# Reading a nanobody interface on a stable fly Kazal-like protein

Let's begin with a methionine. It sits on a helix of our target, a Kazal-like domain-containing protein from Stomoxys calcitrans, and all three CDR loops of our starting nanobody meet around it. Everything we conclude here about structure and binding comes from computed predictions, with nothing measured.

Here is the target: MTNLYKPFLLVIFAASVLSASYSSYPSEYDPCLAQRRCSFEEFIVRAVDNNKQCLLFRNDCLFLNEVCARRANNQPALEKVEPEACRCTDICPAIHKPVCGEHGGVYTTFPNSCTMNSMACRQNKSLTKVNRAKCQRKCPDSCPGVYSPVCAEYNGAYSTFSNMCTLNMMSCELDKTFMLAHEGACTETANDNFVSIQ

And here is the starting binder: QVQLQESGGGLVQPGGSLRLSCTASESNVEILLVGWYRQISGKERELVARILPPMGLIDYSDSVKGRFTITRDNTKNTVYLQMNSLKRGDTAVYYCNAHVLIDGWYRRIWGQGTQVTVSS

Modelled complex:
């Protein structure tokens, strides 16, 4: 049932039958009839799907676009949640249906949407699904030498990278998802929290 | 200008060993990632082994795991690839590759390559 026709169509139908007098309300505006270009401003929206995976959206506009895309593809609905109800899942199916996620101009290929959303949740950062062609670019060839450190984690090991660019370049180059633990140099600092990854 | 110099390639029989060396032309170069790649004739260049010093992470391709060992000597600014139990399929040009800090930028640089031939 389309939400946009009801008042007009029902009124026309009812008017053709003098015997049916009933209250028709205007159809509620269907936000999925218009395609939107969303701003880059970040006002994170959190939602869960029927698999209870927590999804992070950059803003309400991107959340609405995902709601509409799911409706068009007969996918499970999303329900907004407060930050406290957003639980990150580590269990994803071994389905190979690659997706491209974007954050801060960085594009990363994930094996599937579940894996991408799990990473976004654990990093407390939104990842926006974008056209797969954007992830088929080669890895960046260079990064500025600016010291703006970030602390990254991989398989329980922590290490400081000189900046976010070098972290993303190495993540791309090694085809590994390094998790941003926090901005700034690692306070776990090498000695006590390092786990050798072989 | 920083350059990578490979050495140690050559002809070896199956089951033999070679050690490749890669030395940066300048000392005190900050290295973000360094490793060995190879190009088998008619194929694209592929990873062999690499070291990510910030993480202490060492990667090997599955085809060389257990036979090849990558090591780094910071005092000589040199990276080694010890290749044991060589097979005919290991015949390739081996390239050193590094991401290094040069003139305020982390950039990828390649060596010129060294030929390894495994033949009886």
């Amino acid at each position: 049932m389309t939400n946009l026709y009801k008042p007009f169509l029902l009124v026309i139908f009812a008017a053709s039958v003098l015997s049916a007098s009933y209250s028709s309300y205007p159809s509620e505006y269907d936000p999925c009839l218009a395609q939107r270009r969303c701003s880059f401003e970040e006002f994170i929206v959190r939602a869960v799907d029927n698999n209870k995976q927590c999804l992070l959206f950059r803003n309400d506009c991107l959340f609405l676009n995902e709601v509409c895309a799911r409706r068009a593809n007969n996918q499970p609905a999303l329900e907004k949640v407060e930050p406290e109800a957003c639980r990150c899942t580590d269990i994803c199916p071994a389905i190979h249906k690659p997706v491209c996620g974007e954050h801060g101009g960085v594009y990363t290929t994930f094996p599937n949407s579940c894996t991408m959303n799990s990473m976004a949740c654990r990093q407390n950062k939104s990842l926006t699904k974008v056209n797969r062609a954007k992830c088929q670019r080669k890895c960046p060839d260079s990064c500025p030498g600016v010291y703006s450190p970030v602390c990254a984690e991989y398989n329980g090991a922590y290490s400081t990278f000189s900046n976010m660019c070098t972290l993303n370049m190495m993540s791309c180059e090694l085809d590994k998802t390094f998790m941003l633990a926090h901005e700034g140099a690692c306070t776990e600092t090498a000695n006590d929290n390092f786990v050798s990854i072989q | 200008q920083v350059q990578l110099q490979e050495s140690g390639g050559g002809l070896v029989q199956p089951g033999g060993s070679l050690r490749l060396s890669c030395t940066a032309s300048e000392s005190n170069v900050e290295i973000l990632l360094v490793g060995w790649y190879r190009q088998i004739s008619g194929k694209e260049r592929e990873l062999v082994a690499r070291i990510l010093p910030p993480m202490g992470l060492i990667d090997y391709s599955d085809s060389v795991k257990g036979r090849f060992t990558i090591t780094r000597d910071n005092t000589k600014n040199t990276v080694y690839l010890q290749m044991n139990s060589l097979k005919r399929g290991d015949t390739a040009v081996y390239y050193c590759n590094a991401h290094v800090l040069i003139d305020g930028w982390y950039r990828r640089i390649w060596g010129q390559g060294t030929q390894v031939t495994v033949s009886s």

We number each chain sequentially, without an antibody scheme. That methionine is the target's Met170, with Thr166, Met169, Glu173 and Leu174 as helical neighbours. The binder's CDR2 also reaches strands carrying Tyr154 and Phe161, while CDR3 runs along the target from Cys143 to Gly145. In each round, a script makes substitutions in the running best.

## Round 1: R108H

Introducing R108H is predicted to lower binding to the target. The binder's Arg108, in CDR3, forms a salt bridge with the target's Glu173. Histidine, shorter and mostly neutral, rests against the target's Asp141 instead, and the binder's Leu33 loses touch with Leu174. The missing charge pair is a plausible cause, and we keep arginine.

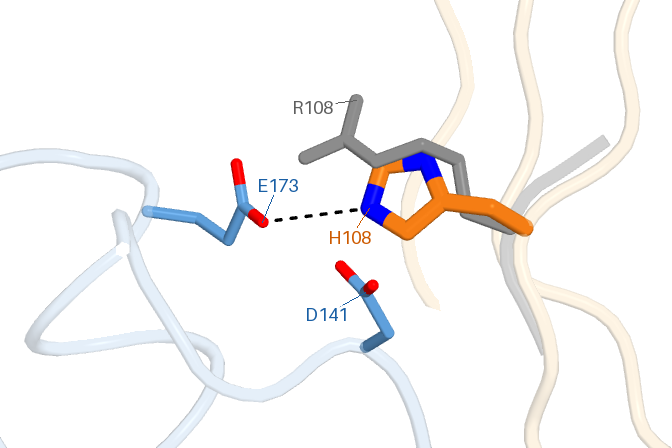
R108H beside the target's Asp141 and Glu173, with the old side chain gray, the new one orange and target residues blue. Dashes in these pictures mark polar contacts in a single prediction; the text follows the consensus of the predictions, so the two can differ.

## Round 2: M55F/Y106K

If the binder undergoes M55F/Y106K, its complex is expected to form less readily. Met55, in CDR2, lies among the target's Tyr154, Phe161 and Phe178. Tyr106, in CDR3, lies against the target's Cys143 and Thr166 and hydrogen-bonds to Ser162. The variant has no reliable pose, so we cannot separate the two substitutions. Neither is kept.

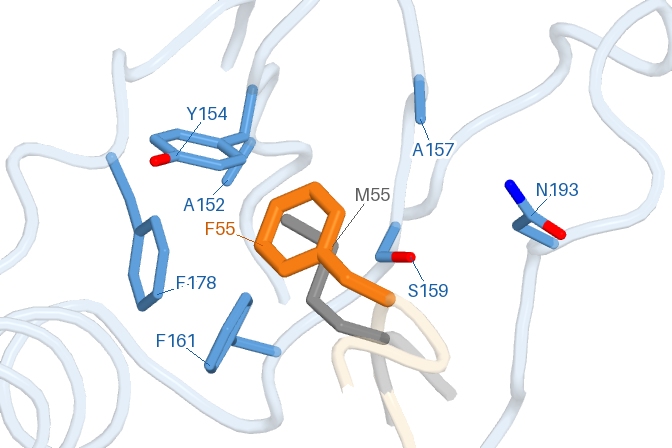
M55F with the target's Tyr154, Ser159, Phe161 and Phe178.

## Round 3: L57V/I58T

The binder with L57V/I58T is a weaker predicted hit than the running best. In CDR2, Leu57 leans on the target's Phe178 and Ile197, whereas the shorter valine meets Tyr154 and Lys176. Position 58 only grazes the target with either side chain. The binder's Trp105 gains contact with Ser142, but Pro54 loses its backbone hydrogen bond to the target's Ser159. CDR2 may be seated less well, and we drop the pair.

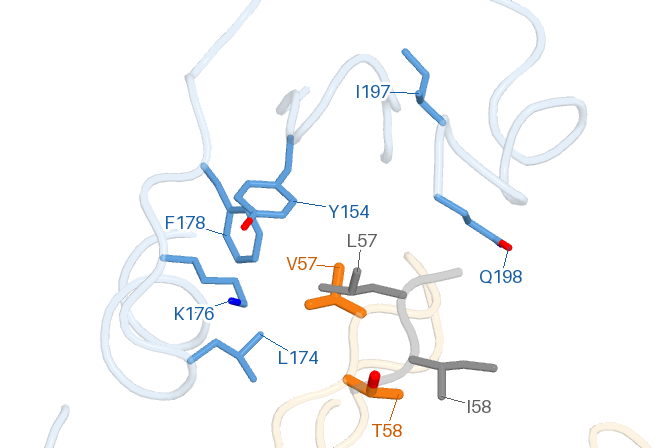
L57V/I58T with the target's Tyr154, Lys176, Phe178 and Ile197.

## Round 4: L33F

Introducing L33F should lower binding, the predictions say. Leu33, in CDR1, fits against the target's Met170 and Leu174. Phenylalanine is hydrophobic too, yet the variant finds no dependable pose. Perhaps a rigid ring is too bulky against this helix. Leucine stays.

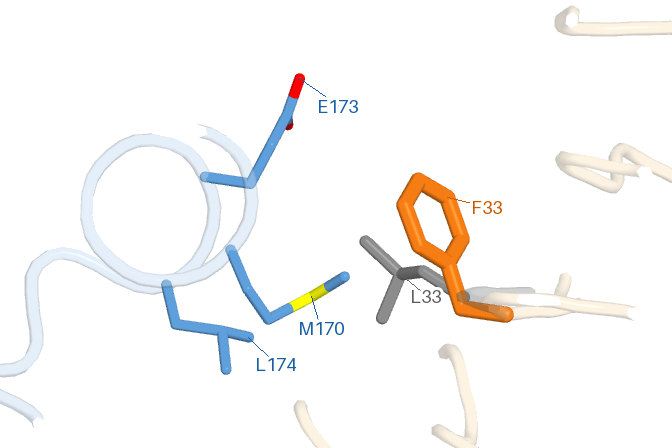
L33F with the target's Met170, Glu173 and Leu174.

## Round 5: M55N/Y106W

With M55N/Y106W, the modelled complex forms less readily. Small, polar Asn55 gives up methionine's broad contact with the target's strands and only brushes Ser159, Phe178 and Val195. Trp106 keeps the hydrogen bonds to the target's Cys143 and Ser162, but no longer packs against Gly145 or Ser162. The binder's Arg108 gains a salt bridge to Asp141. The larger visible loss is at position 55, though either substitution could matter, and both are dropped.

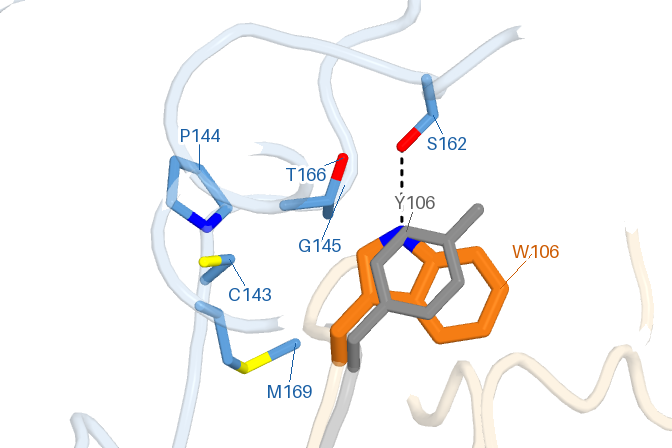
Y106W with the target's Cys143, Gly145, Ser162 and Thr166.

## Round 6: W105G/Y106F

The W105G/Y106F binder is computed to be a weaker hit than the running best. Glycine removes the CDR3 indole that covers the target's Cys143 and Pro144, and phenylalanine removes the hydroxyl available to Ser162. No trustworthy pose emerges, so we cannot say which loss matters more. We keep both original residues.

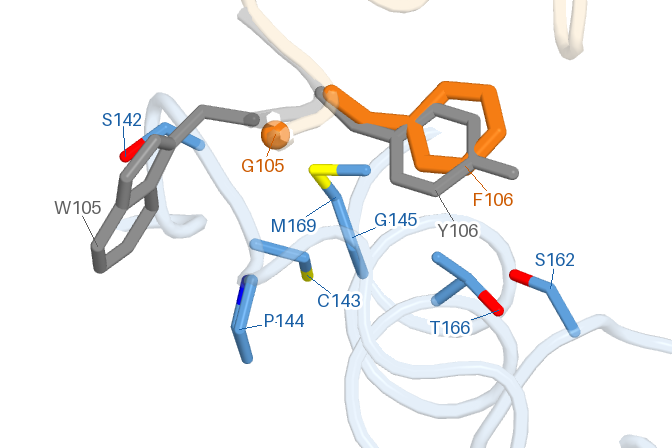
W105G/Y106F with the target's Cys143, Pro144, Ser162 and Thr166.

## Round 7: M55F

Introducing M55F alone is predicted to raise binding. The ring keeps methionine's contacts with the target's Ala152, Glu153, Tyr154, Ser159, Phe161 and Phe178, and adds Ala157 and Tyr158. Next door, the binder's Pro54 now rests on Phe161. A flat, nonpolar ring seems to fill this aromatic pocket more completely, which also points to Y106K as the liability in round 2. This variant becomes the running best.

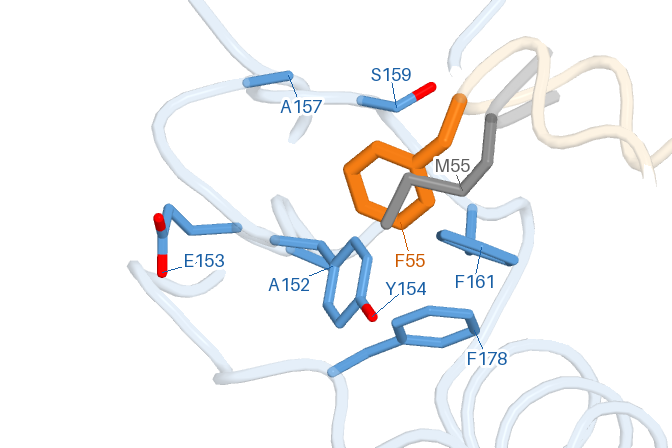
M55F with the target's Ala152, Tyr154, Ala157, Phe161 and Phe178.

## Round 8: F55S

If the binder undergoes F55S, we expect its complex to form less readily. Serine leaves the pocket nearly empty, just reaching the target's Ser159. Notice the neighbours: the binder's Pro54 lets go of Ser159 and Phe161, and Leu57 of Phe178. A salt bridge from the binder's Asp59 to Lys176 does not compensate. Phe55 appears to steady the surrounding loop, and it stays.

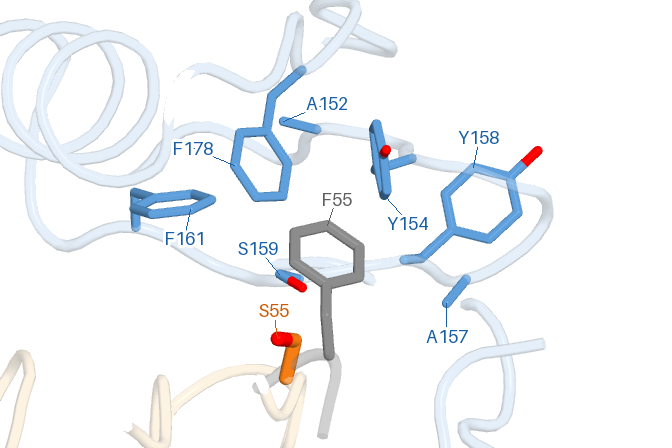
F55S with the target's Tyr154, Ser159, Phe161 and Phe178.

## Round 9: Y106A

The binder with Y106A is a far weaker predicted hit than the running best, and its placement is uncertain. Alanine could still offer a backbone hydrogen bond to the target's Cys143, but it has neither a ring for Gly145 and Thr166 nor a hydroxyl for Ser162. This lone substitution suggests the side chain itself anchors CDR3. We keep tyrosine.

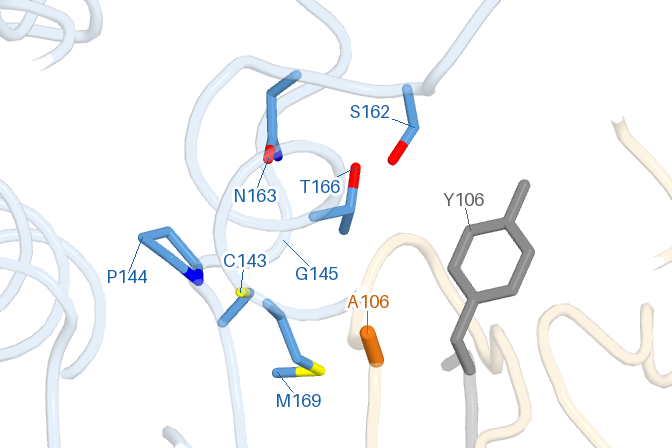
Y106A with the target's Cys143, Gly145, Ser162 and Thr166.

## Round 10: D59S/G104N

Introducing D59S/G104N leaves predicted binding about intact. In the running best, CDR2's Asp59 only skims the target's Ile197, and serine does likewise. In CDR3, Asn104 preserves glycine's backbone hydrogen bond with the target's Gly145, which needs no side chain. The binder's Arg50 gains a salt bridge to Glu173, without clear benefit. The running best is unchanged.

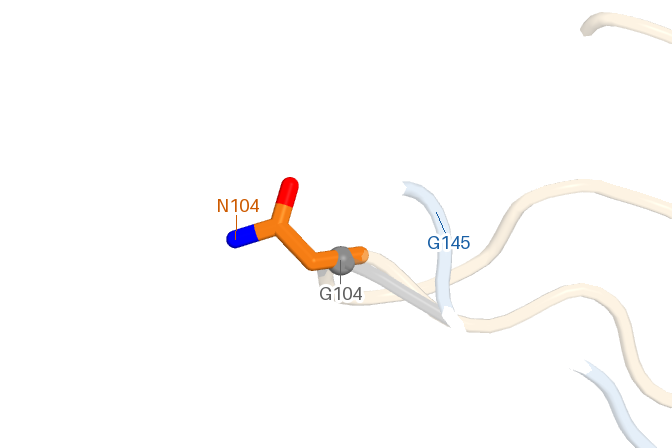
G104N beside the target's Gly145.

## Round 11: L33Y

If the binder undergoes L33Y, its complex is predicted to form far less readily. Leucine's fit against the target's Met170 and Leu174 gives way to no credible pose. Both rings tried here fare worse than leucine, which suggests limited room, and tyrosine may pay extra for bringing a hydroxyl to a nonpolar surface. Leu33 remains.

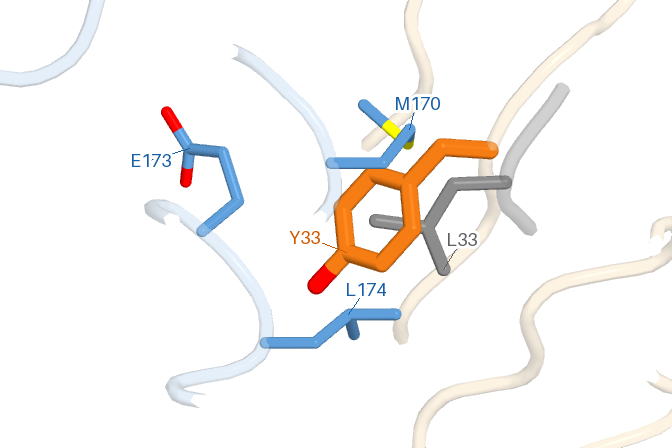
L33Y with the target's Met170, Glu173 and Leu174.

## Round 12: L101N/R108G

The L101N/R108G binder comes out as a weaker predicted hit than the running best. In CDR3, position 101 hardly meets the target's Gly145, before or after. Gly108 forfeits the salt bridge to Glu173 and only grazes Asp141. That echoes round 1, although L101N may contribute. We keep neither.

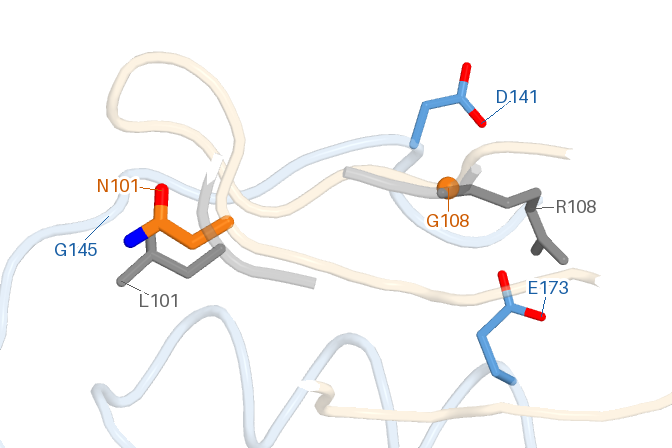
L101N/R108G with the target's Asp141, Gly145 and Glu173.

## Round 13: F55Y

Introducing F55Y is expected to lower binding sharply. We add just a hydroxyl to the ring lying among the target's Tyr154, Phe161 and Phe178, and the pose becomes unreliable. The pocket may lack the room, or a hydrogen-bond partner, for that oxygen. Phenylalanine stays.

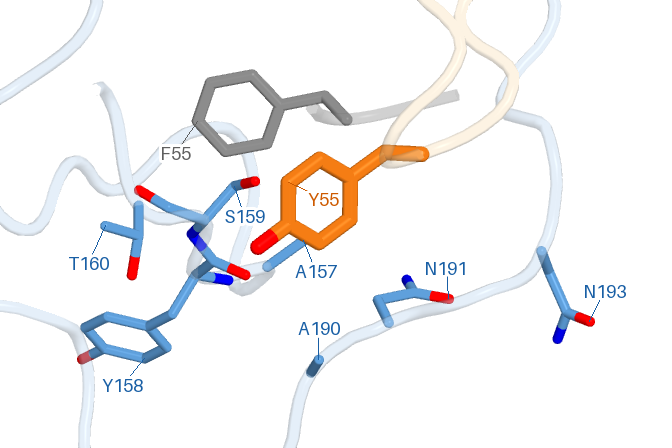
F55Y laid onto the earlier design's pose, with the target's Ala157, Tyr158, Ser159 and Asn191.

## Round 14: F55R

With F55R, the computed complex forms far less readily. Phenylalanine's packing across the target's strands is replaced by no convincing pose. Arginine has bulk, but burying its long, charged side chain among aromatics is probably costly. We again keep Phe55.

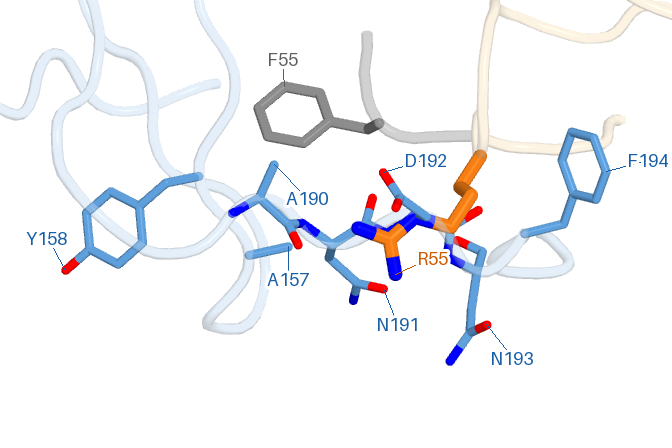
F55R laid onto the earlier design's pose, with the target's Ala157, Tyr158, Asp192 and Phe194.

## Round 15: P53F/H99Y

The binder with P53F/H99Y is a stronger predicted hit than the running best. In CDR3, Tyr99 keeps histidine's packing against the target's Met169, Met170 and Glu173, reaches Asp141, and adds a hydrogen bond to Glu173. Position 53 makes no consistent target contact either way, but removing proline could reshape CDR2. Indeed, the backbone hydrogen bond to the target's Ser159 passes from Pro54 to Phe55, and the binder's Asp59 pairs with Lys176. Tyr99 offers the more direct explanation, but neither substitution is tested alone. Both are carried forward.

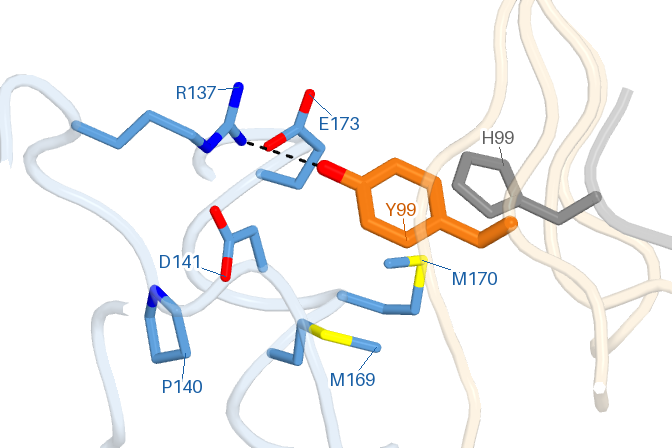
H99Y with the target's Asp141, Met169, Met170 and Glu173.

## What this target wants

The best design overall carries P53F/M55F/H99Y. It is predicted to bind far better than the start, with moderate confidence in the modelled interface.

Here is its sequence: QVQLQESGGGLVQPGGSLRLSCTASESNVEILLVGWYRQISGKERELVARILFPFGLIDYSDSVKGRFTITRDNTKNTVYLQMNSLKRGDTAVYYCNAYVLIDGWYRRIWGQGTQVTVSS

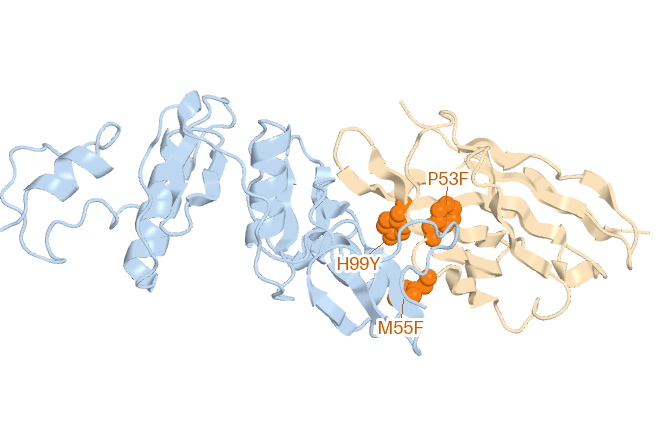
The whole final complex, with the target pale blue, the binder pale orange and side chains that differ from the start as orange spheres.

So what do the predictions favor? At binder position 55, they favor phenylalanine in the pocket around the target's Tyr154, Phe161 and Phe178, with Leu57 alongside. Avoid small polar residues, a positive charge or even an added hydroxyl there. Against the target's Met170 and Leu174, they favor leucine at position 33 over aromatic rings, with the binder's Leu32 and Leu52 completing the hydrophobic cover.

In CDR3, they favor keeping Tyr106, which combines ring packing with a hydrogen bond to the target's Ser162, beside Trp105 and the backbone pairing to Cys143 and Gly145. Near the target's acidic Glu173, they favor Tyr99, at least in company with Phe53. Both variants lacking Arg108 fare worse, though its salt bridge is not among the final model's contacts. Positions 59 and 104 seem more forgiving. Above all, the predictions favor well-fitted nonpolar packing, and an extra salt bridge does not make up for losing it.